The surface we are looking at is built from stretches of helix, two short pieces of strand and the loops beside them. It mixes greasy side chains with charged ones, many of them arginines. It belongs to a PDZ domain-containing protein from a Candidatus Rokubacteria bacterium, and a minibinder of 64 residues covers it with two helices.

Here is the target, which may be just one domain of the protein: MRLTSMPRAMVGERISAEFGFLLRDPEVQGGEATGRVGTTVPAIASVIRGGAADRAGLEAGDVILQINEQPVLSRDGAREALADASPERPLSLTVRRGGSRLSVTLPSP

And here is the starting binder: PPGERLSEEELRFYRKELRFLQRFARRHERDLKRRGIFTPENREVLREFRRDIALFKRWIRENA

Modelled complex:
């Protein structure tokens, strides 16, 4: 995580937690040089039982392709898009599951 | 640099965000344990999340 983007990344993490999911890189950074953290396409790491993500049918392992109007190319990008979102509004996700693209709308929590 | 320090309002906001994330991590871990699914995979997910929380806490302190 880059220092200049730290606060927005953590706001994004809070938003995902409010909607009931956590993200991860498919490979956590493997070296002590952490400048590569969040540079791979993110996936749903866990889904909170009974949360908005669970109710909308998101599953662990879903690869995030788009959040609302923003295509996602990295975990950092996903967290930026989440930081622009609001827990007061539904959250639109496009994910890849298996060979399929799925559009999922998470209700406001 | 001193010109990039957080305002009092920003500090208050980010400390509130930090507390939320810390509480969420604890609640989620308890839920996973209660459900019997605190697997090695889910433990690793929470470890990564907590690592990010620790980095955020450090960032707040360094920019206070």
């Amino acid at each position: 995580m880059r220092l200049t983007s730290m606060p927005r990344a953590m706001v994004g993490e809070r938003i995902s937690a409010e909607f009931g999911f956590l993200l991860r890189d498919p490979e956590v950074q493997g070296g002590e040089a952490t400048g590569r953290v969040g540079t791979t396409v993110p996936a749903i790491a866990s889904v909170i039982r009974g949360g908005a993500a669970d109710r909308a049918g998101l599953e662990a392992g879903d690869v995030i392709l788009q959040i609302n109007e923003q295509p996602v190319l990295s975990r950092d990008g996903a967290r930026e898009a989440l930081a622009d979102a609001s827990p007061e509004r539904p959250l639109s996700l496009t994910v890849r599951r298996g060979g399929s693209r799925l559009s999922v709308t998470l209700p406001s929590p | 640099p001193p010109g990039e320090r957080l305002s009092e309002e920003e500090l208050r906001f980010y400390r509130k965000e930090l507390r939320f994330l810390q509480r969420f991590a604890r609640r989620h871990e308890r839920d996973l344990k209660r459900r019997g699914i605190f697997t090695p995979e889910n433990r690793e997910v929470l470890r990564e999340f907590r690592r990010d929380i620790a980095l955020f806490k450090r960032w707040i302190r360094e920019n206070a």

All the structures and outcomes we discuss come from a model's predictions, and none from an experiment. Each step changes the best design so far, which we call the template, and is judged against it. Substitutions are always in the binder.

## Step 1: Position 13

We begin with F13->Q, and predicted affinity is about the same. On the first helix, F13 rests against the target's V11, while glutamine finds no lasting partner. Giving up that hydrophobic contact costs little, which suggests it is peripheral. The starting design remains the template.

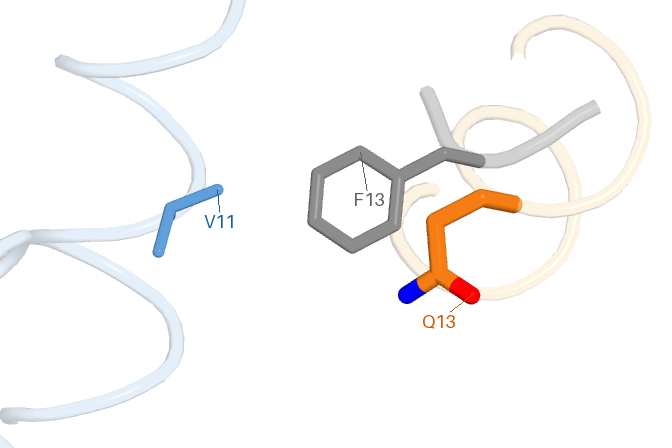
F13->Q beside the target's V11, with the old side chain in gray, the new one in orange and target residues in blue. Dashes in these pictures mark polar contacts in a single prediction; some don't hold up in repeat predictions, and the text doesn't count them.

## Step 2: Positions 20 and 48

The pair F20->E/E48->I brings a predicted loss. On the first helix, the ring of F20 lies across the target's R14, A17 and E18, whereas glutamate reaches only R14. On the second, E48 gives up a salt bridge with the target's R24, and isoleucine sits against the target's D25 instead. Either change could be responsible, and we keep neither.

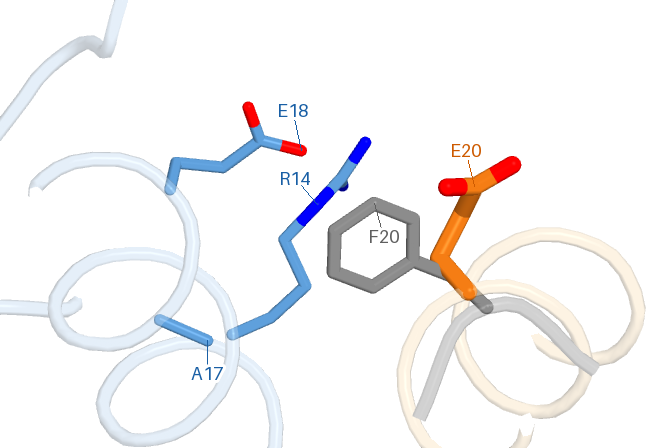
F20->E with the target's R14, A17 and E18.

## Step 3: Positions 44 and 51

With E44->Q/R51->Y, computed binding hardly moves. Both positions are on the second helix. E44 leans on the target's R24 and glutamine lets that contact go, while position 51 has no steady partner as either arginine or tyrosine. Neither seems to bear much load, and the template stays.

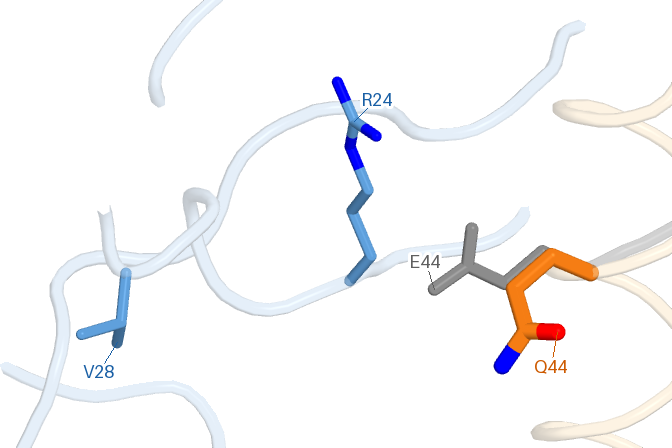
E44->Q near the target's R24 and V28.

## Step 4: Position 28

Predicted affinity is lower for H28->A. This first-helix histidine packs against I48 in a target loop, and alanine only grazes the target's L22, S46 and I48. The binder's D31 and L32 pick up contacts with I48 and S46 respectively, but these apparently cannot make up for the missing ring. We keep histidine.

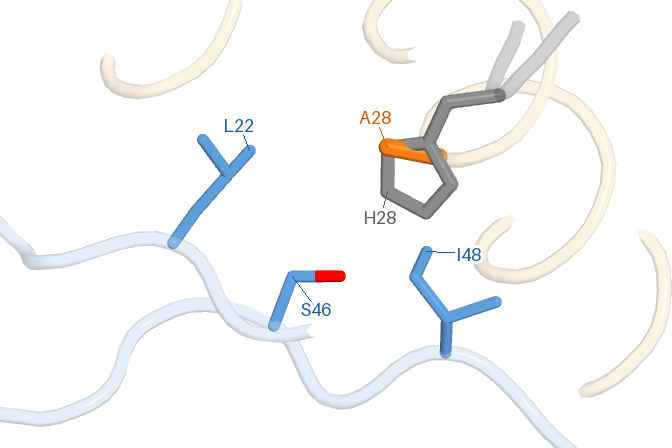
H28->A with the target's L22, S46 and I48.

## Step 5: Positions 44 and 49

Next comes E44->D/F49->L, a predicted gain. Aspartate keeps the negative charge at 44 but no longer touches the target's R24. Further along the second helix, leucine packs against the target's E13 and L22, just as phenylalanine does.

Perhaps the smaller hydrophobe fits more comfortably, but the contacts show no obvious advantage, and we cannot divide the credit between the substitutions. Both enter the template.

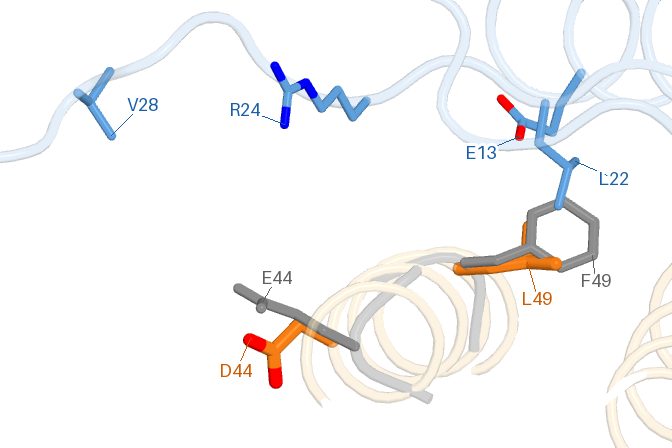
F49->L and E44->D with the target's E13, L22, R24 and V28.

## Step 6: Position 48

Computed binding goes down with E48->Y. In the current template, E48 forms a salt bridge with the target's R75, although it also lies near the like-charged D25. Tyrosine packs against the target's D25, P26 and R75 but cannot form that bridge, and the binder's L49 loses touch with the target's E13. Charge pairing seems to be worth more here than added bulk, so glutamate stays.

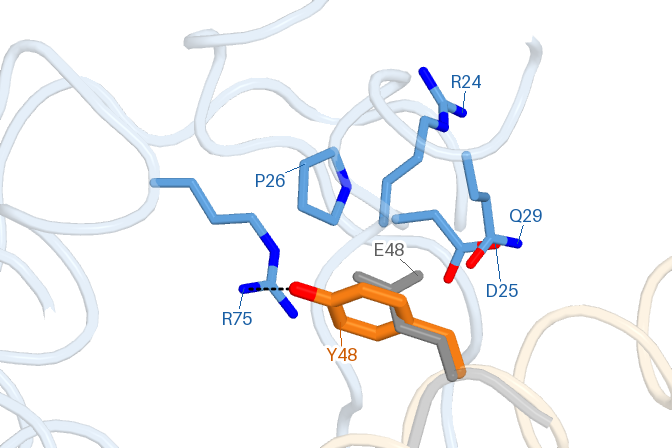
E48->Y among the target's R24, D25, P26, Q29 and R75.

## Step 7: Position 17

For E17->N, predicted affinity is higher. On the first helix, E17 packs against the target's R14 and forms a salt bridge with it. Asparagine keeps the packing and makes a hydrogen bond instead, while the binder's F56 gains a contact with the target's P7.

Why might giving up a salt bridge help? One reading is that a shorter, neutral side chain lets the helices settle better while still satisfying the arginine. N17 is carried forward.

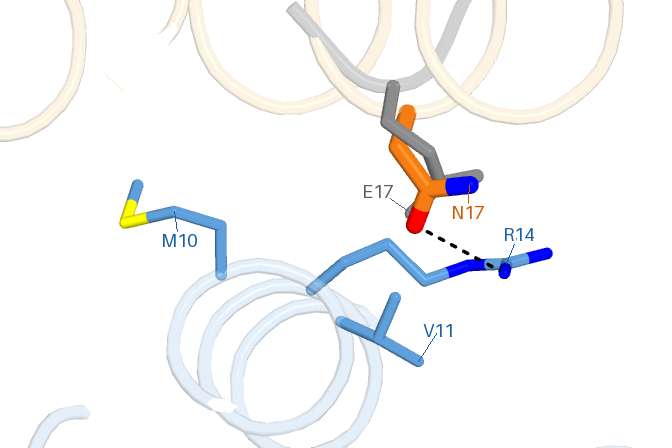
E17->N with the target's M10, V11 and R14.

## Step 8: Position 45

V45->T leaves computed binding essentially level. This second-helix valine touches A45 on a target strand, and threonine touches both that residue and the target's L22. The two side chains share a branched shape, which may be why a hydroxyl is tolerated. The template keeps valine.

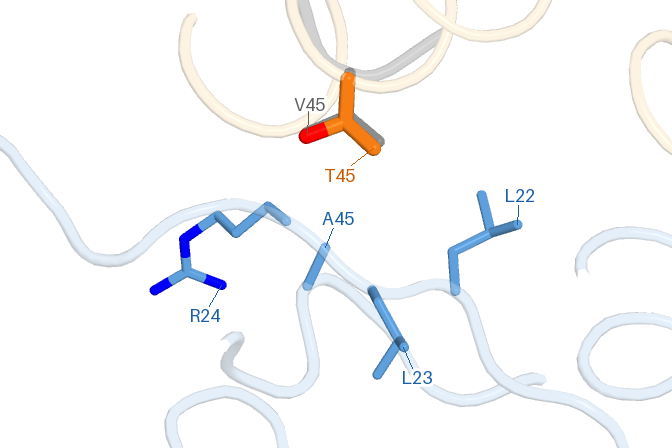
V45->T with the target's L22, L23, R24 and A45.

## Step 9: Position 24

F24->P produces a large predicted loss. F24 reaches from the first helix to the target's A17, L22 and I48, a hydrophobic patch where helix, strand and loop meet. The variant cannot be placed on the target with confidence, so we have no new contacts to read. Proline removes the ring and also lacks the backbone hydrogen a helix needs, and either could explain the result. F24 stays.

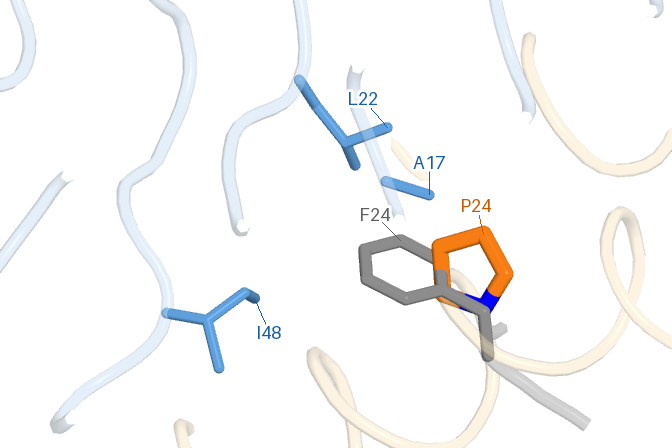
F24->P, with the variant laid onto the earlier design's pose, beside the target's A17, L22 and I48.

## Step 10: Position 56

With F56->L, predicted affinity is lower. From the second helix, F56 covers the target's M6, P7 and M10. Leucine still meets both methionines but misses the proline. This nonpolar stretch appears to need the reach of a broad ring, and we keep phenylalanine.

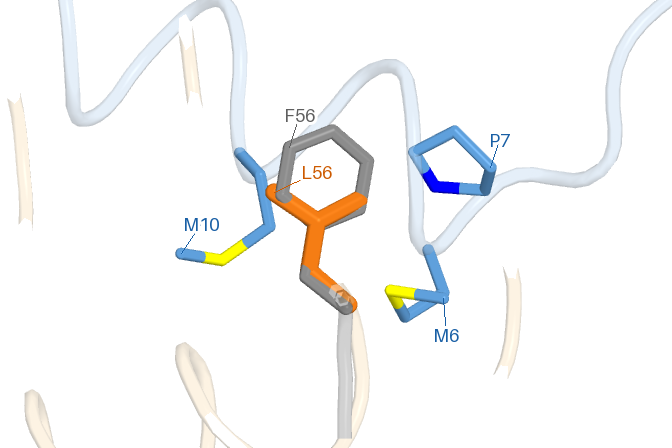
F56->L against the target's M6, P7 and M10.

## Step 11: Position 17

Computed binding falls sharply with N17->Y. Asparagine packs against the target's R14 and hydrogen-bonds to it, whereas the tyrosine variant has no reliable docked arrangement. A large ring plausibly crowds this spot against the target helix, although we cannot see that directly. The template is unchanged.

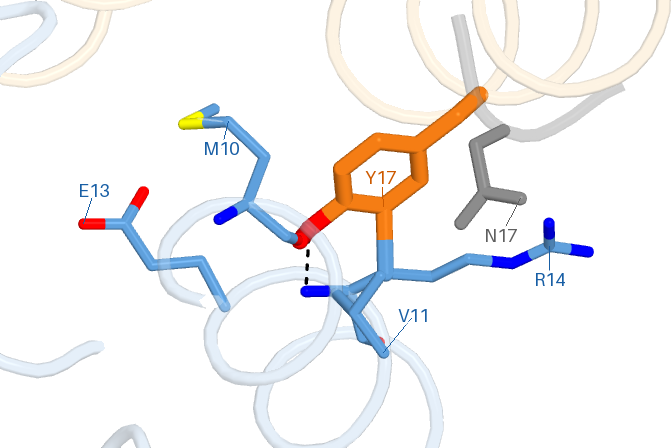
N17->Y with the target's M10, V11, E13 and R14.

## Step 12: Position 20

The single substitution F20->Q gives a large predicted loss. Like glutamate in step 2, glutamine holds on to the target's R14 but loses A17 and E18. With nothing else changed, we can now say that position 20 matters in its own right. A flat ring probably covers the alanine and the nonpolar stems of its charged neighbours better than a slim polar chain can. F20 remains.

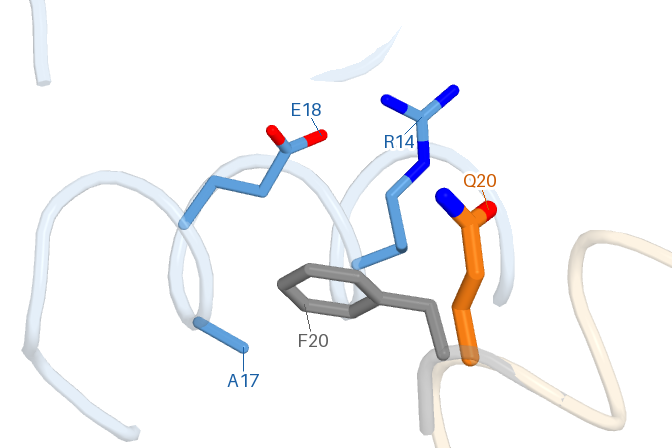
F20->Q with the target's R14, A17 and E18.

## Step 13: Position 56

Predicted affinity is much lower with F56->V. Valine, like leucine, touches the target's M6 and M10 and misses P7. This time the neighbours shift too: the binder's D52 loses the target's M10, and its W59 exchanges the target's M6 for L3.

The penalty grows as the side chain shrinks, which suggests that filling this space matters. Valine's weak preference for helices may add to the cost. We stay with F56.

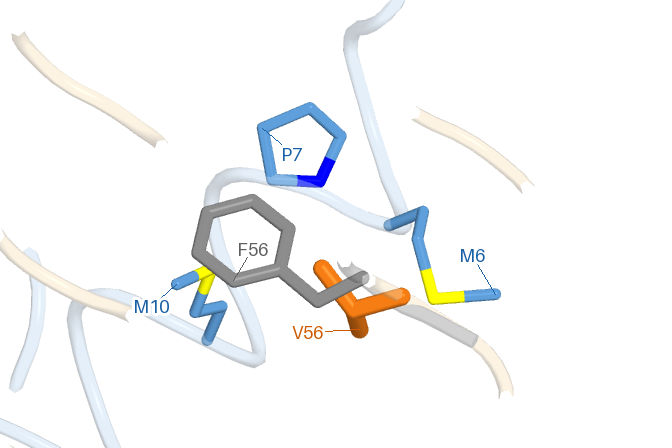
F56->V against the target's M6, P7 and M10.

## Step 14: Position 17

N17->H sends computed binding far down. Histidine keeps both the packing and the hydrogen bond with the target's R14, and even adds the target's V11, but the binder's F56 loses the target's P7.

So a hydrogen bond alone is not enough. Glutamate, tyrosine and histidine are all larger than asparagine and all fare worse in the predictions, which points to limited room here. N17 stays.

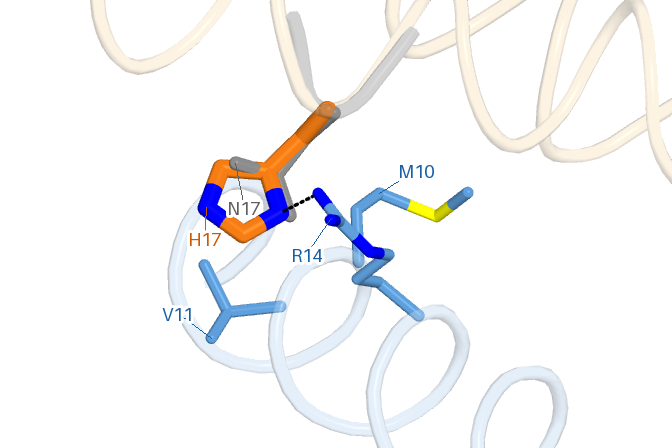
N17->H with the target's M10, V11 and R14.

## Step 15: Position 27

We see a predicted gain for R27->N. Neither side chain at this first-helix position makes steady contact with the target. Elsewhere, the binder's Y14 and N17 gain the target's M10, its D52 moves from the target's M10 to E13, and its F56 loses the target's P7.

These mixed shifts do not clearly explain the result, and they warn us that the P7 contact is not decisive by itself. Removing a positive charge may help near an arginine-rich surface, but that is conjecture. N27 joins the template.

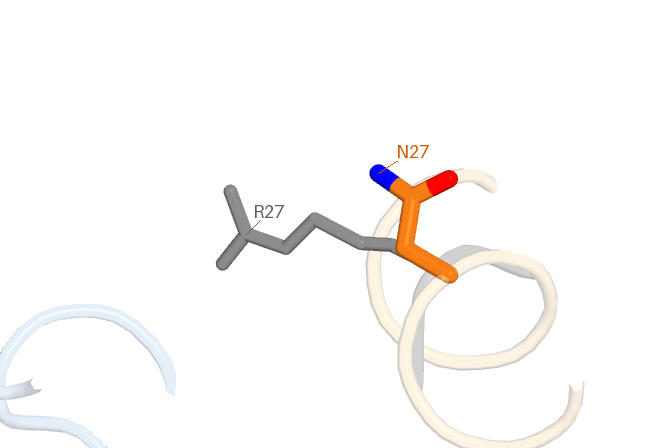
R27->N, with no target residue close enough to be drawn.

## Step 16: Positions 21 and 55

For L21->F/L55->Y, the predicted loss is large. L21, on the first helix, packs against the target's E13 and R14, while L55, on the second, has no steady target contact. With both enlarged, the model finds no convincing placement for the binder. Crowding at 21 is plausible, but the tyrosine could also contribute. Neither is kept.

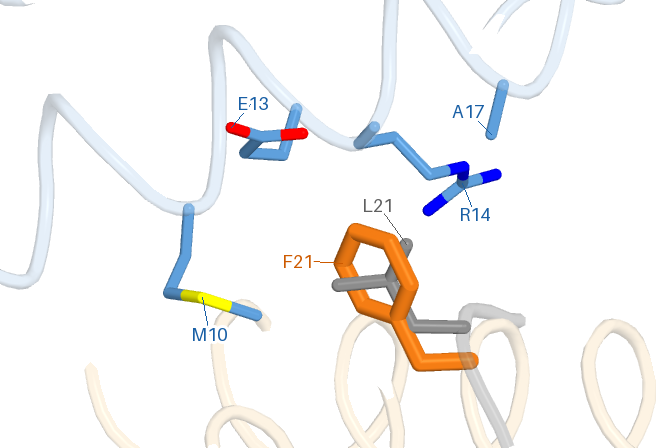
L21->F with the target's M10, E13, R14 and A17.

## What this target wants

The best design overall is the template from step 15: PPGERLSEEELRFYRKNLRFLQRFARNHERDLKRRGIFTPENRDVLRELRRDIALFKRWIRENA

It carries E17->N/R27->N/E44->D/F49->L. Its predicted affinity is much higher than that of the starting design, and its interface is modelled with confidence.

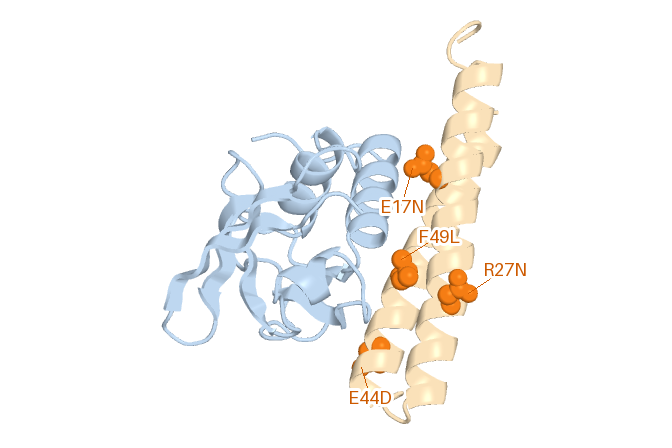
The whole final complex, with the target in pale blue, the binder in pale orange and the side chains that differ from the start as orange spheres.

The predictions favor aromatic rings at three binder positions: F20 over the target's R14, A17 and E18, F24 on its A17, L22 and I48, and F56 on the helix around its M6 and M10. The case for F24 is less clean, because only proline is tried there. The binder's Y14 and W59 also pack around the target's P7 and M10, though neither is tested.

Among the polar positions, the predictions favor a compact, neutral asparagine at 17, hydrogen-bonded to the target's R14. They favor histidine at 28, which in the final model packs on the target's I48 and hydrogen-bonds to its S46, and glutamate at 48, paired with the target's R24 or R75 depending on the model. The binder's D31 also pairs with the target's R49, and its D52 with R75 and R79, both untested.

Leucine serves at 21 and 49, asparagine is preferred to arginine at 27, and positions 13, 44, 45 and 51 look tolerant. What the predictions advise against is a ring at 17, tyrosine at 48, a polar chain at 20, smaller side chains at 28 or 56, proline at 24, and enlarging 21 and 55 together.